The target is a GRAM domain-containing protein from a flowering plant (Mesangiospermae): MAEGGYEKVFQNTFENAPEEKLLKYYGCYLSTSAGPVAGVLYLSTAKVAFCSDDPLSYKVPESEEVRMSYYKVVITLQQLKAVNASTSKTNSVEKYIQIISVDNHEFWFMGFVYYDSAVKNLQGVLQARQS

The starting design is a 63-residue minibinder: QRIAHFFVYPLEFQEDGKTYNVLLVIFRYVGELVDNSYSFKFKTREELDKAEKEVRKYLRENQ

This is the structural model for those sequences.
Amino acid sequence: MAEGGYEKVFQNTFENAPEEKLLKYYGCYLSTSAGPVAGVLYLSTAKVAFCSDDPLSYKVPESEEVRMSYYKVVITLQQLKAVNASTSKTNSVEKYIQIISVDNHEFWFMGFVYYDSAVKNLQGVLQARQS
Amino acid sequence: QRIAHFFVYPLEFQEDGKTYNVLLVIFRYVGELVDNSYSFKFKTREELDKAEKEVRKYLRENQ
């Protein structure tokens, strides 16, 4: 059962179907163009979704204006192509999950507290979809 | 189109006795809200190091 705090954050952060249920959530980092970004990866009955803990700055086009926005990634379960897990040879504490969407975008997650659970559940939903 | 930010990261994995040399390249164009993320595999670390220098130069020159 998801804790009320993270269930509430999930419902307020993403556009979710009324019947959608949150299954798991994981603290981790997403590799971004601004470096690793801390956040939470959510696994639901409909999607894999990430939201950063803090907003990140970005530059407005044709302007010196800088704006702030939370970094979000949403990959529906139908969009999942691959979930690959690996451990660094030179630093065994560096563990990664690569998620590839069907349009071949890659998302690299790292720094999981509960890595084995994340791998199991993410690969599990991919396998179930592929039946 | 100009590069707003980039992050280039060399990864070295060993799995089932095989070593994987992967260069992770993440960048975002000015005005885009999402990153472009790619990984490239190399047979040796030396080839990865060369590619990393070339990629960083290209991205910096296009900022």

The site includes the target's strand and loop at S31–A34, the stretch from N84 to T90, and the strand residues Y96, Q98, E106 and W108. All structures and binding effects here are inferred by computation, not observed. Each mutant is a variant of the working design, meaning the best binder so far, and is compared with it.

## I26→H and S39→N

Binder I26, in strand 2, rests on target S31, T32 and S33. Binder S39, in strand 3, hydrogen-bonds to target E106 and touches W108. True or false: I26→H with S39→N weakens predicted binding?

True, so the starting design stays. The mutant cannot be placed reliably on the target, and either substitution could be responsible.

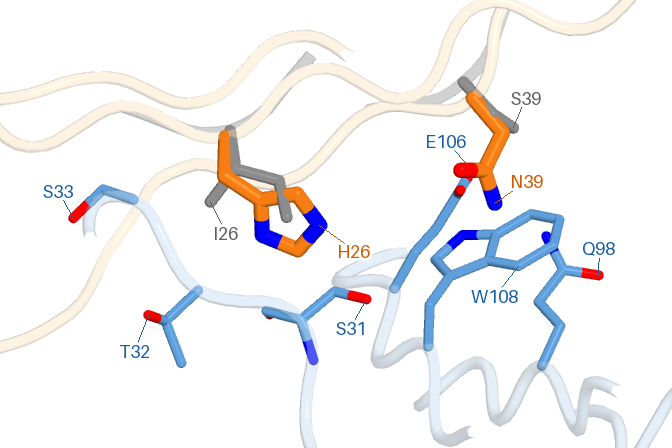
I26→H and S39→N overlaid on the earlier pose near target S31–S33, E106 and W108, with old side chains gray, new ones orange and target residues blue. In every panel, a dashed line is a polar contact in that particular model; the text counts only contacts that most of the models share.

## H5→N

Binder H5, in strand 1, lies against target S33. Is the binder better, worse or equivalent with H5→N?

Better, by prediction, and this becomes the working design. N5 still touches target S33, while the backbone of binder D35 loses a hydrogen bond to target Y71. These contacts do not explain the gain.

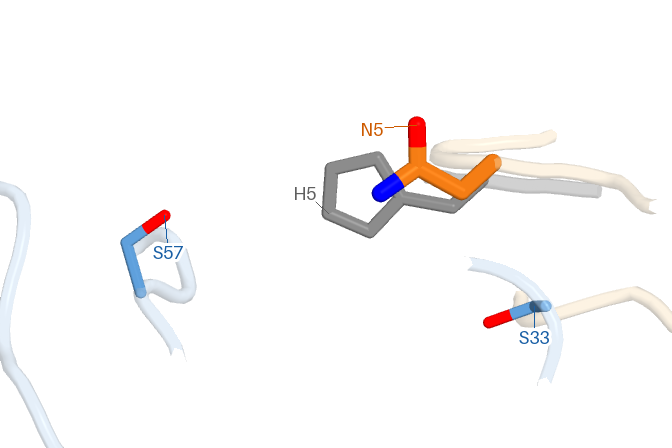
H5→N beside target S33 and S57.

## F6→T and S39→I

Binder F6, in strand 1, only grazes target S33, whereas binder S39 bonds to target E106 and meets W108. Does F6→T with S39→I improve binding?

No, predicted binding is far worse, and no dependable pose emerges. Isoleucine lacks serine's hydrogen-bonding hydroxyl, which may matter, but its effect cannot be separated from that of F6→T.

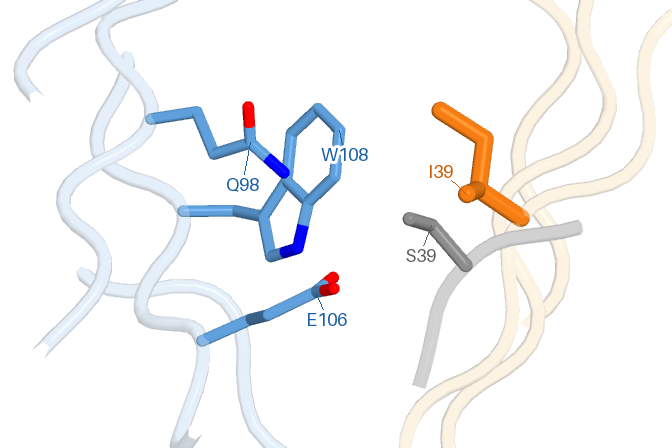
S39→I near target Q98, E106 and W108.

## L24→Q

Binder L24, in strand 2, sits against target W108. True or false: with L24→Q, the binder is expected to bind less well?

True, modelled binding weakens. Q24 still reaches target W108, but its polar amide is probably a poorer partner for the aromatic ring than leucine's hydrocarbon.

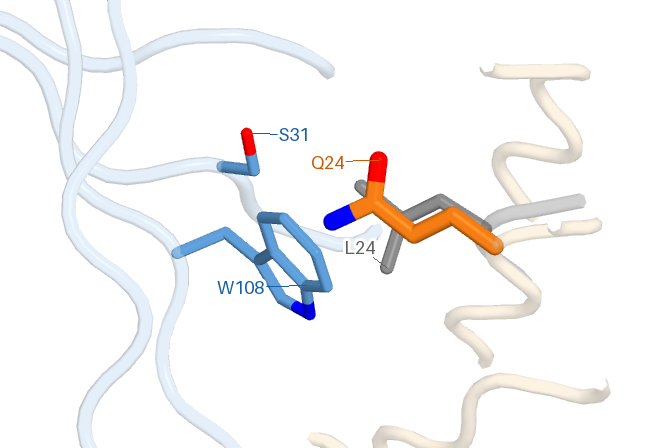
L24→Q beside target S31 and W108.

## D35→F

From a binder loop, D35 touches and hydrogen-bonds to target S33 and Y71, with the backbone of S33 among its partners. Does D35→F give a better, worse or equivalent binder?

A far worse one is predicted, with no trustworthy pose. A bulky ring that cannot make those bonds probably suits this polar spot badly.

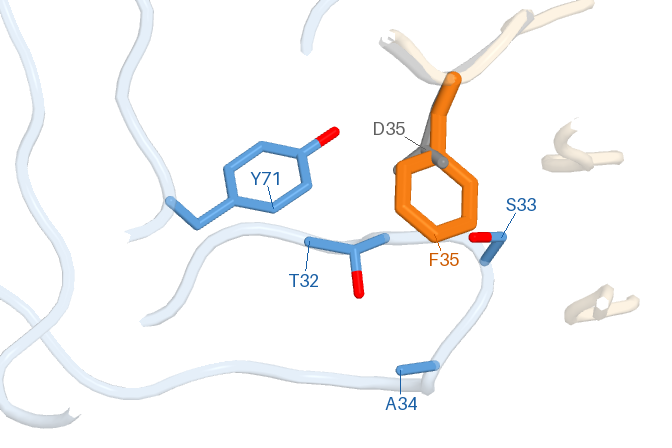
D35→F overlaid on the earlier pose near target T32, S33, A34 and Y71.

## I26→R

Binder I26 lies across target S31, T32 and S33. Does I26→R strengthen binding?

No, computed binding drops sharply, and the binder's placement becomes uncertain. Long, charged arginine may fit poorly where a compact nonpolar side chain sat, a reading consistent with the earlier mutant containing I26→H.

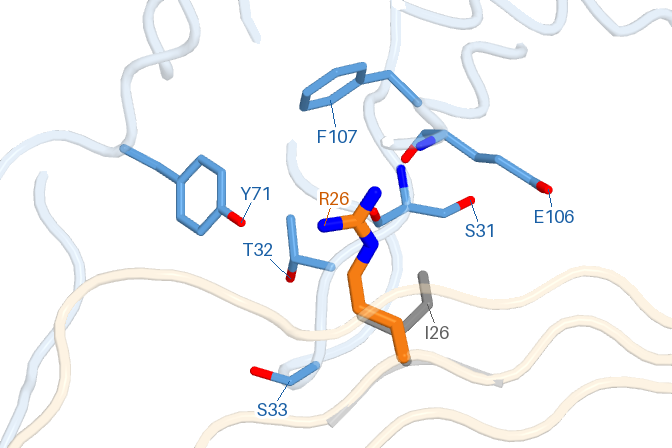
I26→R overlaid on the earlier pose near target S31–S33, Y71, E106 and F107.

## D35→M

Binder D35 offers its carboxylate to target S33 and Y71. True or false: D35→M lowers predicted affinity?

True, and by a lot. No reliable pose is found. Methionine is more flexible than phenylalanine yet also fares badly, suggesting that a large nonpolar group cannot stand in for aspartate's hydrogen bonds.

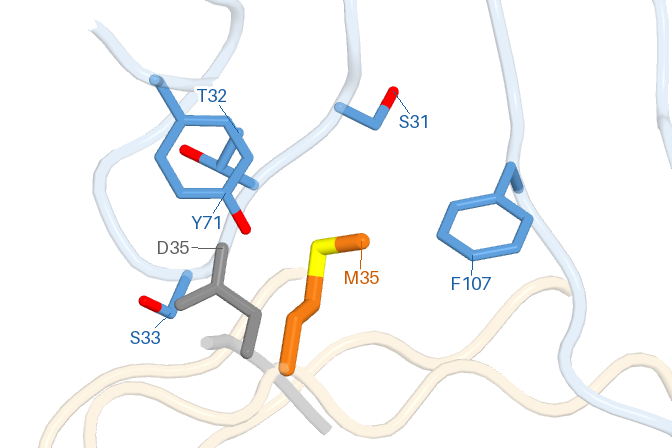
D35→M near target S31–S33, Y71 and F107.

## Y9→D

Binder Y9, in strand 1, makes only glancing contact with target E94 and Y96. How does Y9→D compare: better, worse or equivalent?

Far better in the prediction, so it joins N5 in the working design. D9 hydrogen-bonds to target S88, T90 and Y96, whose hydroxyl groups suit a carboxylate. This apparently outweighs the like charge of nearby target E94.

Binder P10 also gains packing and a backbone hydrogen bond with target K89, and binder N5 reaches target A34. Binder F7 leaves target S33, G35 and P36.

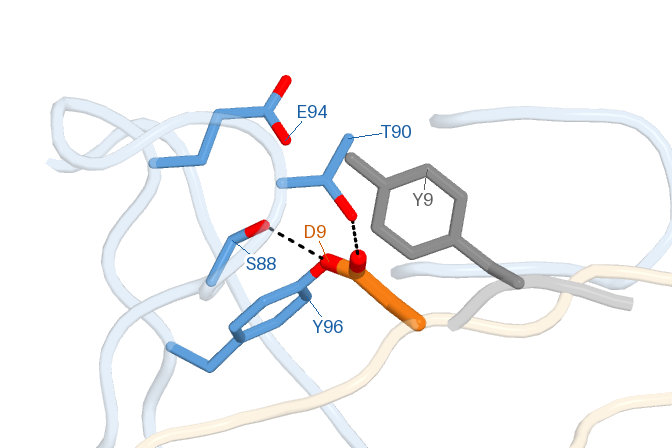
Y9→D among target S88, T90, E94 and Y96.

## D9→S

Binder D9 now bonds to target S88, T90 and Y96, close to the negative E94. Does D9→S make binding tighter?

No, it is predicted to be much weaker. S9 scarcely reaches target S88 and Y96. Despite some new contacts elsewhere, binder L11 and F13 lose target S86, and binder Q14 loses its backbone bond to target A85. Serine removes the charge repulsion but seems too short to keep the network.

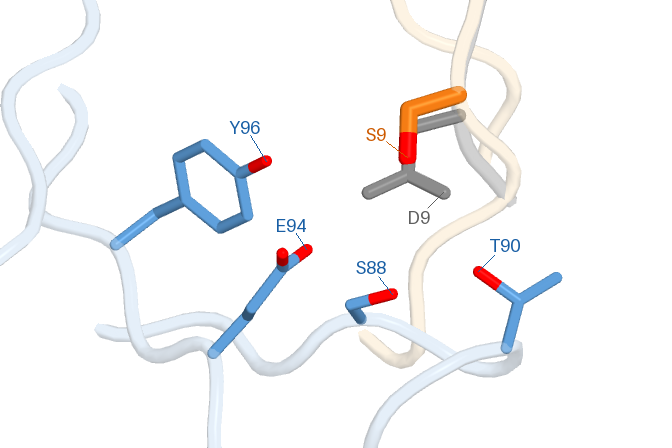
D9→S among target S88, T90, E94 and Y96.

## D35→P

In the working design, D35 nestles against target T32 and S33, bonding to both the side chain and backbone of S33. True or false: D35→P reduces modelled binding?

True, the mutant is expected to bind less well. P35 touches target T32 and Y71, but its ring cannot supply the hydrogen bonds. New contacts from binder N5 and F7 to target S33 apparently do not compensate.

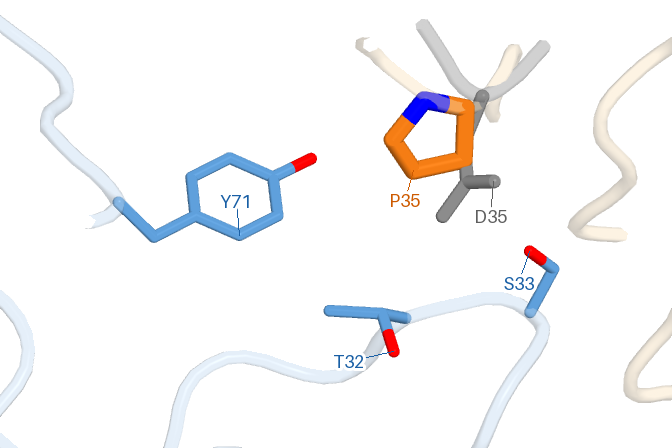
D35→P beside target T32, S33 and Y71.

## F6→L

Binder F6 merely brushes target S33. Is the binder better, worse or equivalent with F6→L?

Far worse, as computed. L6 makes the same faint contact, and binder E15 loses touch with target N84. The contacts do not account for so large a drop; phenylalanine may support the binder's own fold.

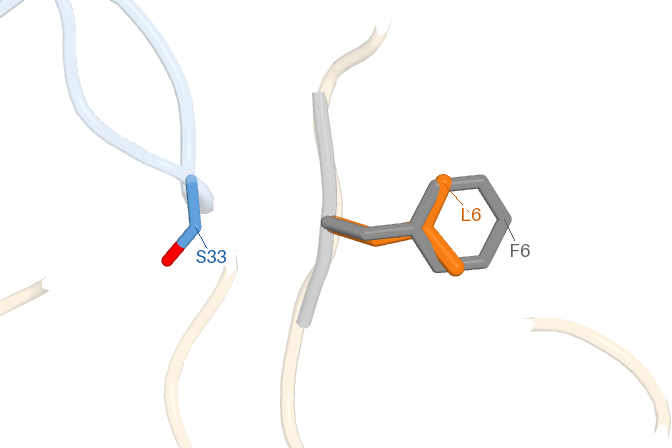
F6→L near target S33.

## L24→Y and D35→N

Binder L24 rests on target Y96 and W108, while binder D35 holds target T32 and S33. Does L24→Y with D35→N help binding?

No, predicted binding falls steeply. Yet Y24 keeps both aromatic partners and adds a hydrogen bond to target S31, and N35 retains the bonds to target S33. Binder I26 loses target S31. Crowding by tyrosine or the loss of aspartate's charge might be responsible, but neither is tested alone.

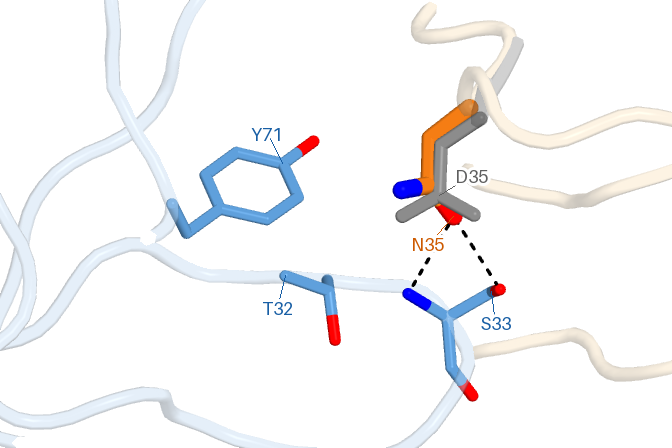
D35→N beside target T32, S33 and Y71.

## N21→H and R28→M

In binder strand 2, N21 hydrogen-bonds to target K89, and R28 skims target S33. True or false: N21→H with R28→M leaves predicted binding weaker?

True, much weaker. H21 has no steady target contact, and M28 remains marginal. The binder shifts: its F7 returns to target S33, G35 and P36, while its D9 loses the bonds to target S88 and T90. That loss may explain the drop, though it cannot be assigned to either substitution.

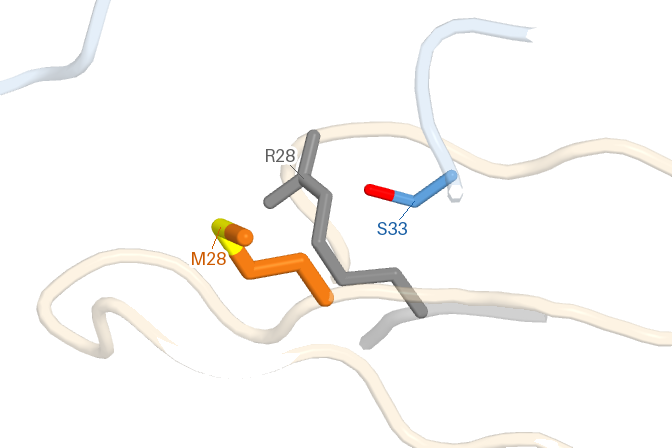
R28→M near target S33.

## D35→T

Binder D35 touches target T32 and is hydrogen-bonded to target S33. Does D35→T leave the binder better, worse or equivalent?

Worse, by prediction. T35 touches target S33 without bonding to it, although binder N5 gains such a bond. Being small and polar seems insufficient here without aspartate's reach or charge.

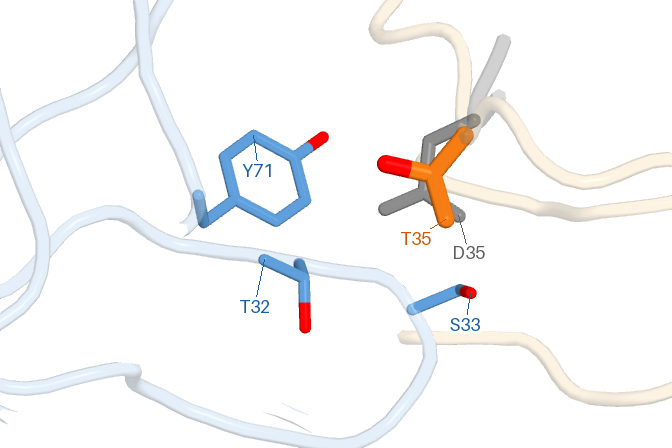
D35→T beside target T32, S33 and Y71.

## D9→E and L11→F

Binder D9 bonds to target S88, T90 and Y96. Along the same binder strand, L11 fits against target S86–S88, Y96 and W108. Does D9→E with L11→F raise affinity?

No, expected affinity is far lower. E9 bonds only to target Y96, and F11 keeps only target Y96 and W108. The pose moves, separating binder P10 from target K89. Both side chains are larger, and either might push the strand out of place.

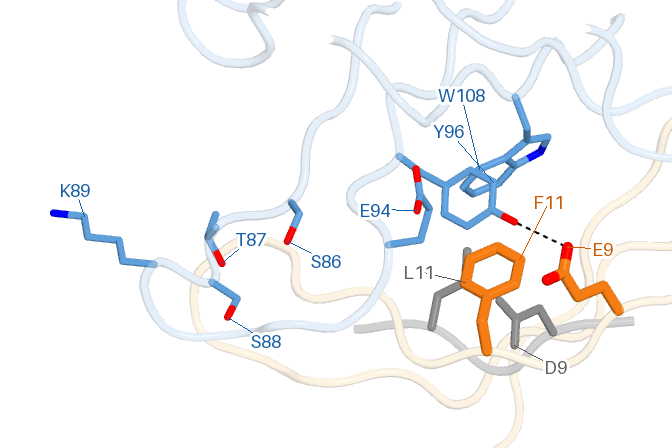
D9→E and L11→F near target S86–K89, E94, Y96 and W108.

## E15→D and Y38→W

Binder E15, in strand 1, leans on target N84, and binder Y38, in strand 3, hardly meets target E106. True or false: E15→D with Y38→W weakens computed binding?

True, and the loss is large. The shorter D15 only grazes target N84, and W38 stays peripheral. Binder E12 gains contacts with target S86 and K89, but binder L11 and F13 lose target S86. Looser packing along strand 1 may contribute, though either substitution could cause it.

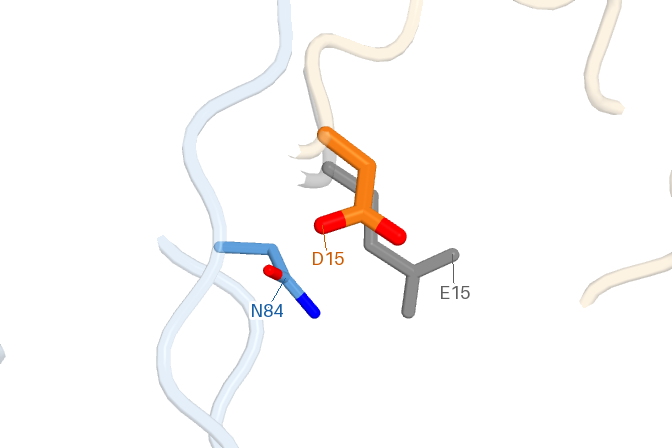
E15→D beside target N84.

## N5→H and F13→L

Binder N5 touches target S33 and A34. Binder F13, also in strand 1, covers target N84, S86, Q98 and W108. Is the binder better, worse or equivalent with N5→H and F13→L?

Better, in the model, and both substitutions enter the working design. H5 keeps the same partners, while L13 retains target N84 and Q98. Binder L11 loses target S86 and T87, but the backbone of binder E12 gains a hydrogen bond to target S86. The smaller leucine may let the strands settle together. Histidine ranked below asparagine earlier, but in a different background, so neither substitution can take sole credit.

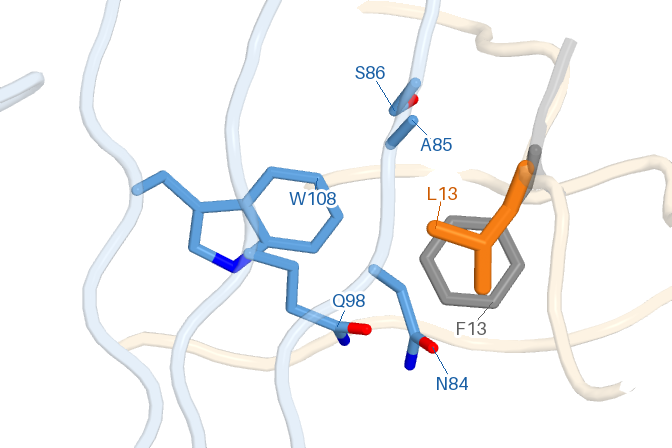
F13→L near target N84–S86, Q98 and W108.

## What the predictions favor

The best design overall is this last mutant, which differs from the start by Y9→D and F13→L and is predicted to bind far better: QRIAHFFVDPLELQEDGKTYNVLLVIFRYVGELVDNSYSFKFKTREELDKAEKEVRKYLRENQ

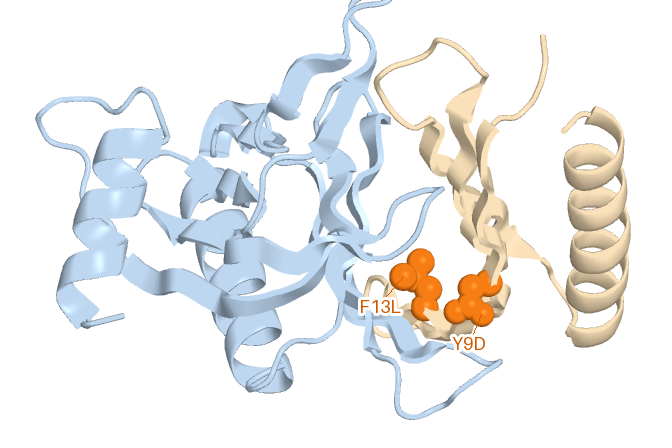
The whole final complex, with the target pale blue, the binder pale orange and the side chains that differ from the start as orange spheres.

The predictions favor a binder whose strand 1 pairs with the target, with backbone hydrogen bonds from binder P10, E12 and Q14 to target K89, T87 and A85. At binder position 9, aspartate bonds to target S88, T90 and Y96 and does far better than tyrosine or serine. At binder position 35, aspartate grips target S33 and beats every single replacement tried, especially the large nonpolar ones.

Between these polar anchors, the favored design uses medium-sized nonpolar side chains: binder L11 and L24 on target Y96 and W108, and binder I26 on target S31–S33. It also has binder L13 on target N84 and Q98, binder S39 bonded to target Q98 and E106, and binder N21 bonded to target K89. The evidence for binder positions 11, 13, 21 and 39 comes only from paired substitutions.

The predictions argue against glutamine at binder position 24, arginine at 26, and giving up either anchoring aspartate. They also favor keeping binder F6, a reminder that a residue with little target contact is not necessarily free to change.